# Mutating a minibinder against a Sphingomonas SAM-dependent methyltransferase

Target methyltransferase, possibly a single domain of the protein: MSSVTSPEPDRTRPILHLALRRCGEGRASARTARQLPGSRGATHDPRWSAVTAVLAELRDQGRFAVRIVDADCGTGCLLINAVHHARALGFTAIEGHGIDGSPALIGRARAAADRVRDFGVGVTFEMADMAGALAAEQDLLPDIVLWQDSRADGARPETLRALEAGGAVVLGDRKPQDLGGRSA

Starting binder, 67 residues: QLRGLSDEERDSVGQAIENIKSVIPQIDDDEETLEIAKELIEALEEGNIEEARKLIRRLIKRQRAKQ

Predicted complex (target, then binder):
Amino acid sequence: MSSVTSPEPDRTRPILHLALRRCGEGRASARTARQLPGSRGATHDPRWSAVTAVLAELRDQGRFAVRIVDADCGTGCLLINAVHHARALGFTAIEGHGIDGSPALIGRARAAADRVRDFGVGVTFEMADMAGALAAEQDLLPDIVLWQDSRADGARPETLRALEAGGAVVLGDRKPQDLGGRSA
Amino acid sequence: QLRGLSDEERDSVGQAIENIKSVIPQIDDDEETLEIAKELIEALEEGNIEEARKLIRRLIKRQRAKQ
């Protein structure tokens, strides 16, 4: 039996396992994500490796404060796992904000975040449309912005450029070759 | 104050405050960052979550400016 309240989370512990505990109903198994169809593993999202790499790079730069926004968050699984990964990397001031146009998905996302009960990770969810959310974020200093570039009405190119000029890494759900010309 | 929070909420806020205090030695040569961090601790001690969110954004702005 583990001695329980060890304050030293194992960095090699699978992110999938953490995601399953944070998104599921609290069985401490790697398989609990199957209970929430939209939470079937943040680590399988095509953007997950980029999210973790950006967070690690920010830590290497000495950052301890980070803001992550998911402009089309669904049930919040990717965002919730991303902010908890940031905490595992040593960020001490973490804000996550998720947006989705579906009231039902936002309700589920809020419920999932409430089950985590971690005031060291501030995650909030808002019902709004993705394009409006992306435009609003230009003044809010996100470090990482997740969005669905497969949606036809999602973003104006000027909005994406403004977010990147402000310092955000903007990650769409399409393959990187569609956005590769932005790696400056 | 932290009065009126459940024991679980109080513990979680306390952990957030301790995490922020742990970085103070790394930032004590930057007075602006230090002042923002102190204000964030105060906001958390008062349970003022909206102010805490604004202060996190100010920290991010300051940290980016130093890069």
């Amino acid at each position: 039996m583990s001695s329980v309240t060890s304050p030293e989370p194992d960095r090699t512990r699978p992110i999938l396992h953490l995601a399953l505990r944070r998104c599921g109903e609290g069985r401490a198994s790697a398989r609990t994500a199957r209970q929430l169809p939209g939470s079937r593993g943040a680590t399988h999202d095509p953007r997950w490796s980029a999210v973790t790499a950006v967070l690690a790079e920010l830590r290497d730069q000495g950052r301890f404060a980070v803001r992550i926004v998911d402009a089309d968050c669904g049930t919040g699984c990717l965002l919730i796992n991303a902010v908890h990964h940031a905490r595992a990397l040593g960020f001490t001031a973490i804000e996550g904000h998720g947006i989705d146009g579906s009231p039902a998905l936002i309700g589920r996302a809020r419920a999932a975040a409430d089950r985590v009960r971690d005031f060291g990770v501030g995650v909030t969810f808002e019902m709004a449309d993705m394009a409006g959310a992306l435009a609003a974020e230009q003044d809010l200093l996100p470090d990482i912005v997740l969005w669905q570039d497969s949606r036809a009405d999602g973003a104006r190119p000027e909005t994406l450029r403004a977010l990147e000029a402000g310092g955000a890494v903007v990650l769409g759900d399409r393959k990187p070759q569609d956005l590769g010309g932005r790696s400056a | 104050q932290l009065r009126g929070l459940s024991d679980e909420e109080r513990d979680s806020v306390g952990q957030a405050i301790e995490n922020i205090k742990s970085v103070i030695p790394q930032i004590d040569d930057d007075e602006e960052t230090l002042e923002i961090a102190k204000e964030l601790i105060e906001a958390l001690e008062e349970g003022n979550i909206e102010e805490a969110r604004k202060l996190i954004r100010r920290l991010i702005k300051r940290q980016r400016a130093k890069q």

The site combines target strands and neighboring loops. Binder helix 1 runs from target F119 past T92 to F64, while helix 3 crosses target strand residues A65–R67, A93 and E95 and reaches L141. Every structure and binding effect here comes from computation, not from experiment.

## Round 1: S12V

Binder S12, in helix 1, rests against target F119 and hydrogen-bonds to its backbone. Valine leaves predicted binding about the same, so the starting design remains the running best. V12 touches target D118 instead, which may offset the lost bond.

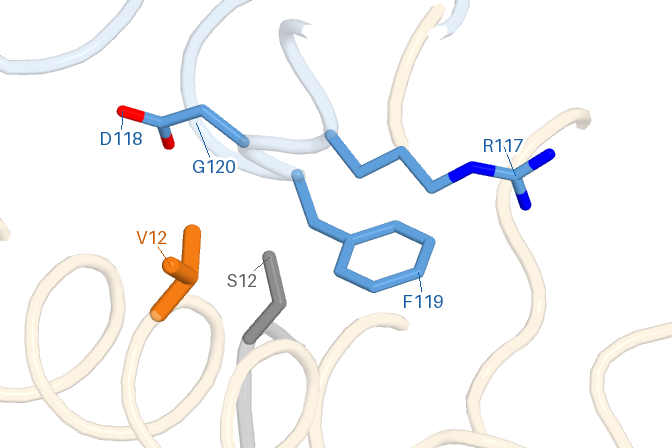
S12V near target R117–G120, with the old side chain gray, the new one orange and target residues blue. In every panel, a dashed line is a polar contact in that particular model; the text counts only contacts that most of the models share.

## Round 2: S12L and I56R

Binder S12 contacts target F119, and I56, in helix 3, lies against target A93. The pair is predicted to improve binding and becomes the running best.

L12 meets target R117 and F119, while R56 keeps the A93 contact and hydrogen-bonds to the F119 backbone. Binder N19 also gains a hydrogen bond to target R87. Leucine's larger nonpolar surface and arginine's reach could both contribute.

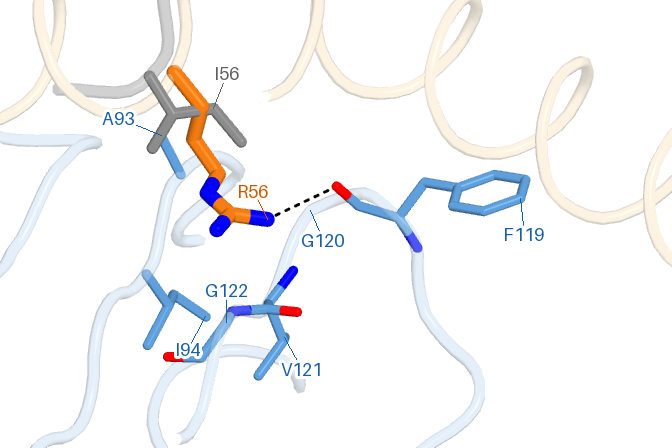
I56R near target A93 and F119–G122, with the old binder laid onto the new pose.

## Round 3: R64V

Binder R64, in helix 3, forms a salt bridge with target D143 and hydrogen-bonds to the backbone of L141, P142, G166 and G167. The mutation has little predicted effect and is not kept. Of those partners, V64 retains only L141, suggesting that the polar network adds little net stability.

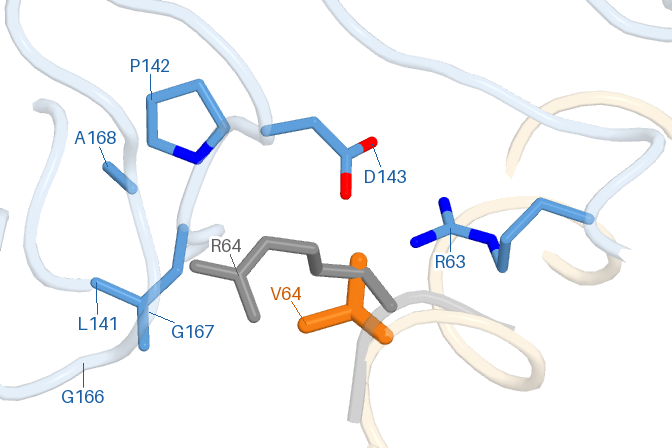
R64V beside target L141–D143 and G166–A168.

## Round 4: A16M

Binder A16, in helix 1, touches target F119. Methionine is predicted to stabilize the complex and joins the running best. M16 reaches target G120 as well as F119, so its long, flexible side chain probably covers loop surface that alanine leaves open.

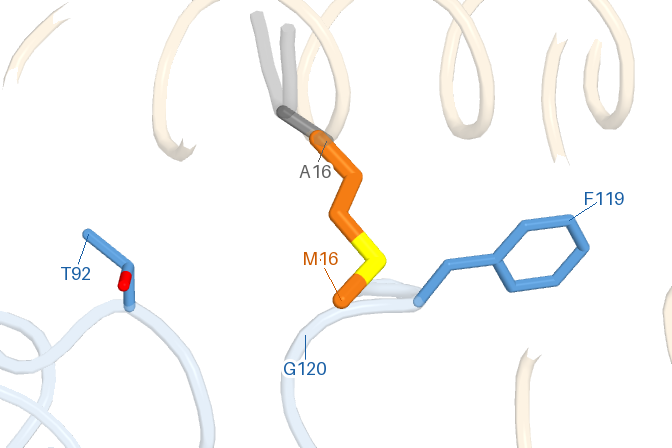
A16M with target T92, F119 and G120.

## Round 5: G14I and A65E

Binder G14, in helix 1, has no persistent target contact, and A65, in helix 3, only grazes target L141. Predicted binding is essentially unchanged, and neither mutation carries forward. I14 still finds no partner, while E65 leans on L141. Both positions seem peripheral.

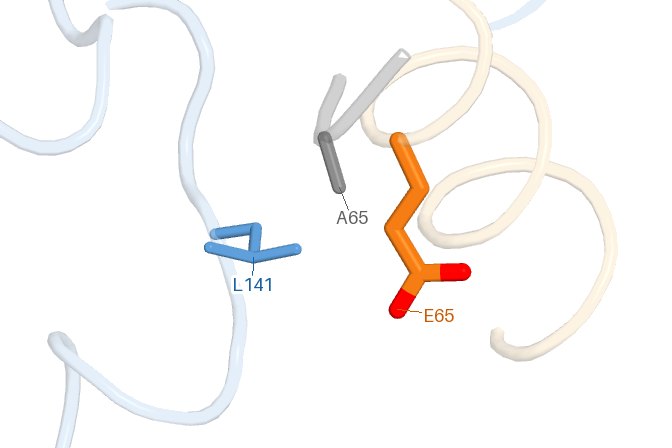
A65E next to target L141.

## Round 6: E8P and V13S

In helix 1 of the running best, E8 forms a salt bridge with target R117, and V13 sits against target F119. Together these mutations are expected to hurt and are dropped.

P8 loses the bridge, while S13 still touches F119. Proline may disturb the helix, and serine is probably a poorer partner for an aromatic ring, but the effects cannot be separated.

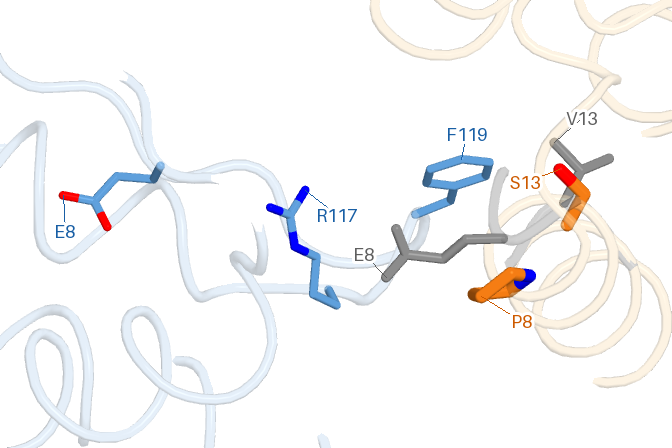
V13S and E8P near target R117 and F119.

## Round 7: E8D and L12F

Binder E8 pairs with target R117, and binder L12 contacts R117 and F119. This variant is a much poorer predicted binder, so the running best stands.

D8 loses the salt bridge, F12 touches target R117 and D118 but not F119, and binder E9 also loses F119. Aspartate may be too short, phenylalanine too bulky, or both.

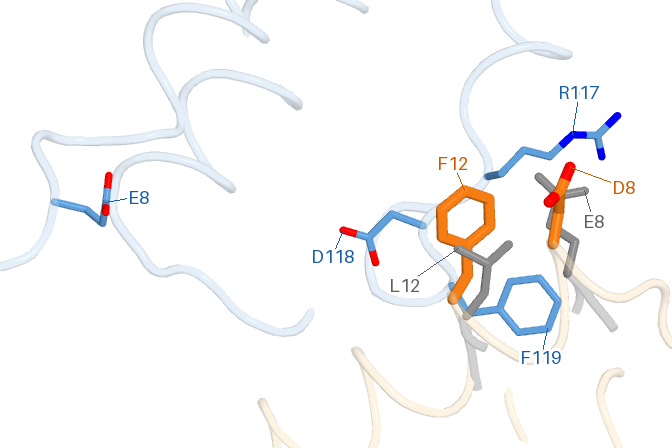
L12F and E8D near target R117, D118 and F119.

## Round 8: I27L

Binder I27, in the loop after helix 1, rests on target F64. Leucine is expected neither to help nor to hurt, and I27 stays. L27 makes the same contact, suggesting that either aliphatic shape suits this ring.

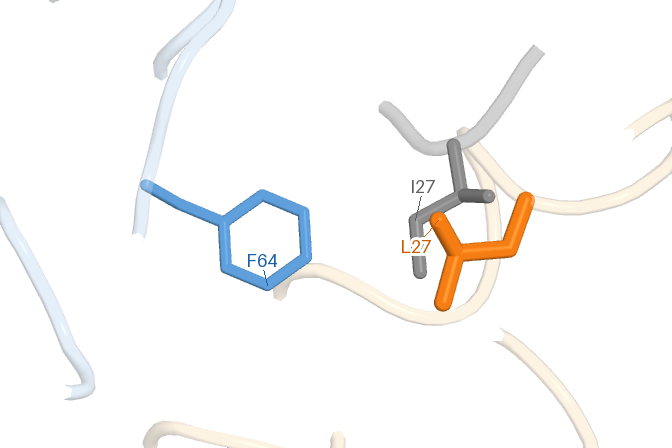
I27L against target F64.

## Round 9: R56V

Binder R56 lies along target A93 and G120 and hydrogen-bonds to the F119 backbone. Valine is predicted to impair binding severely and is discarded.

V56 keeps only A93, and the binder shifts, separating its L12 from target F119 and breaking its N19 bond to target R87. Arginine's length and polar tip likely help hold the binder in position.

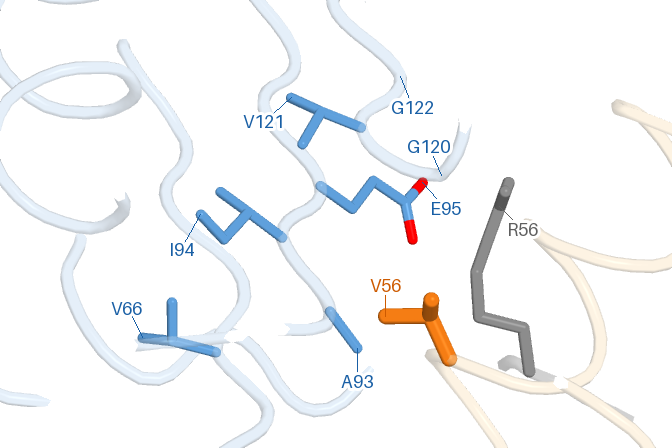
R56V among target A93–E95 and G120–G122.

## Round 10: L12F

Binder L12, which touches target R117 and F119, now changes alone. The mutation is predicted to destabilize the complex greatly, so leucine stays.

F12 retains only R117, while binder E9 loses target F119 and binder N19 loses its bond to target R87. The rigid ring probably fits poorly here, and it could account for round 7 without E8D.

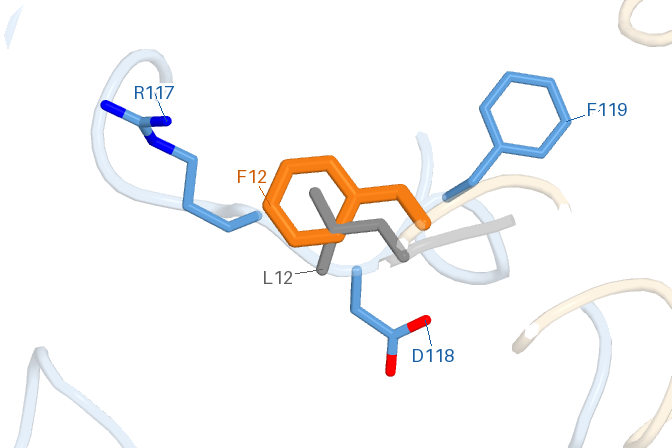
L12F beside target R117, D118 and F119.

## Round 11: N19W and R56L

Binder N19, in helix 1, hydrogen-bonds to target R87 and touches T92, while binder R56 engages target A93, F119 and G120. The result is a far poorer predicted binder and is set aside.

Its placement is too uncertain to assign contacts. Leucine cannot supply arginine's side-chain hydrogen bond, echoing round 9, but tryptophan's bulk may also matter.

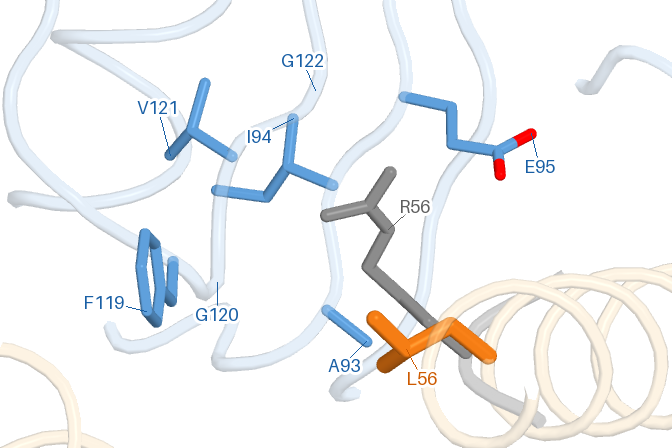
R56L near target A93–E95 and F119–G122, with the variant laid onto the earlier design's pose.

## Round 12: A65E

Binder A65, which brushes target L141, changes on its own. Predicted binding holds level, and the running best is unchanged. E65 again settles against L141, a contact that apparently adds little.

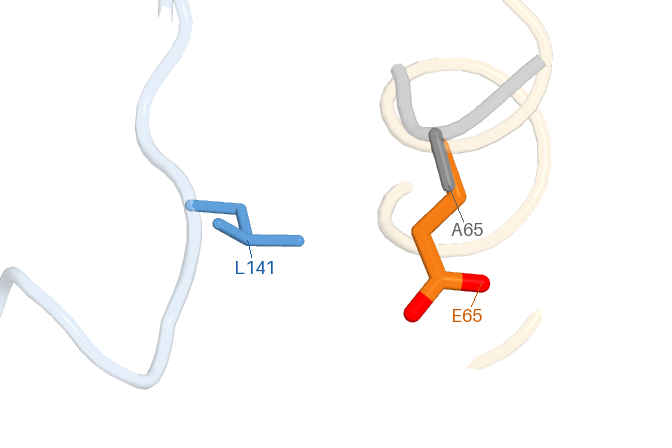
A65E with target L141.

## Round 13: E8I and R64S

Binder E8 pairs with target R117. Binder R64 now touches target L141–D143 and G167 and bonds to the backbone of P142 and G166. The combination is predicted to impair binding and is not kept.

I8 hardly reaches R117, while S64 hydrogen-bonds to target R63, D143 and the L141 backbone. Since position 64 tolerates valine, the lost E8 salt bridge is the likelier cause, though serine may contribute.

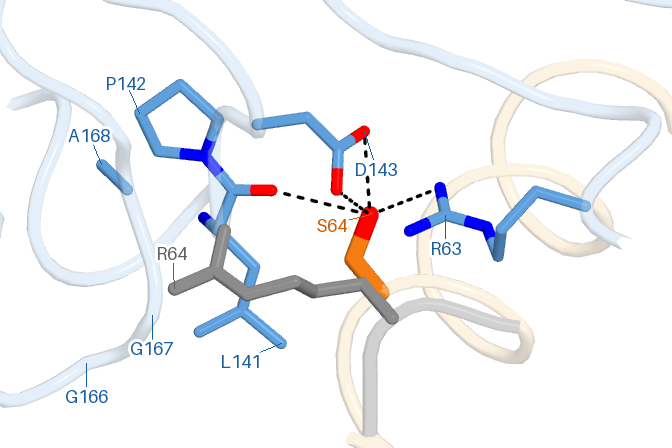
R64S near target R63, L141–D143 and G166–A168.

## Round 14: M16A and K61E

Binder M16 covers target F119 and G120. Binder K61, in helix 3, touches target L141 and hydrogen-bonds to the D139 backbone. Changing both is expected to hurt, and the running best stands.

A16 loses G120, and E61 has no lasting target contact. Undoing round 4 plausibly explains the decline, leaving the share of K61E unknown.

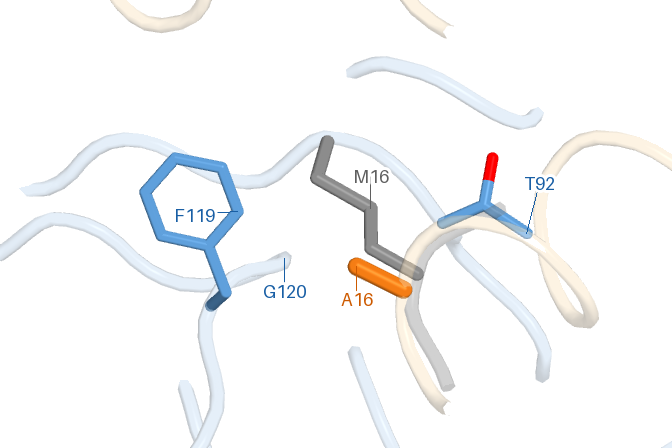
M16A with target T92, F119 and G120.

## Round 15: I20W

Binder I20, in helix 1, makes no consistent contact with the target. Tryptophan is predicted to destabilize the complex sharply and is dropped.

W20 reaches target F64, T92 and A93, but binder E8, L12 and N19 lose their respective interactions with target R117, F119 and R87. The large ring may gain its contacts by unseating helix 1.

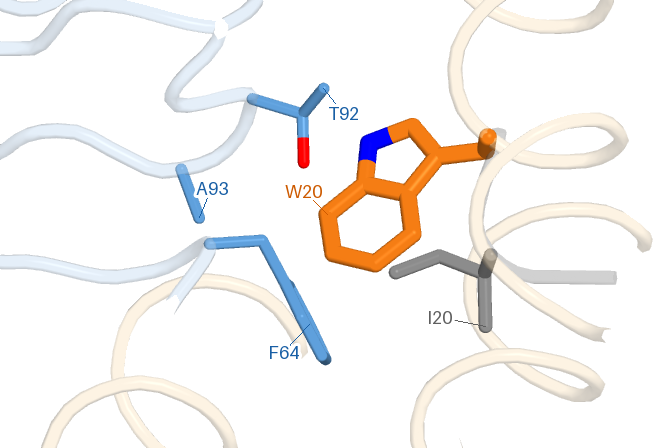
I20W among target F64, T92 and A93.

## The design with S12L, A16M and I56R

The overall best comes from round 4. It is a far better predicted binder than the start, and its interface is modelled with confidence.

Final binder: QLRGLSDEERDLVGQMIENIKSVIPQIDDDEETLEIAKELIEALEEGNIEEARKLRRRLIKRQRAKQ

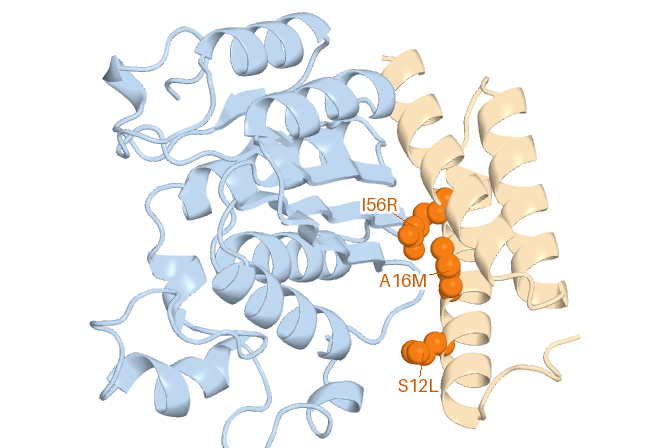
The final complex, with the target pale blue, the binder pale orange and the side chains changed by S12L, A16M and I56R as orange spheres.

## What this target wants

The predictions favor a binder that wraps the target's F119 loop. On the binder, that means leucine at 12, a long, flexible methionine at 16, and arginine at 56 to lie over target A93 and bond to the loop's backbone. Keeping binder E8, V13, N19 and K61 also looks favorable, although that evidence comes only from paired mutations.

Elsewhere, binder V23, I27 and L59 give target F64 aliphatic partners, and binder I60 spans the strands. Of these, only position 27 is varied, and it accepts leucine. The substitutions tried alone at binder positions 64 and 65 make little predicted difference.

The predictions disfavor bulky aromatics at binder positions 12 and 20 and a short hydrophobic residue at 56. New contacts appear to be a poor trade when they cost those around target F119.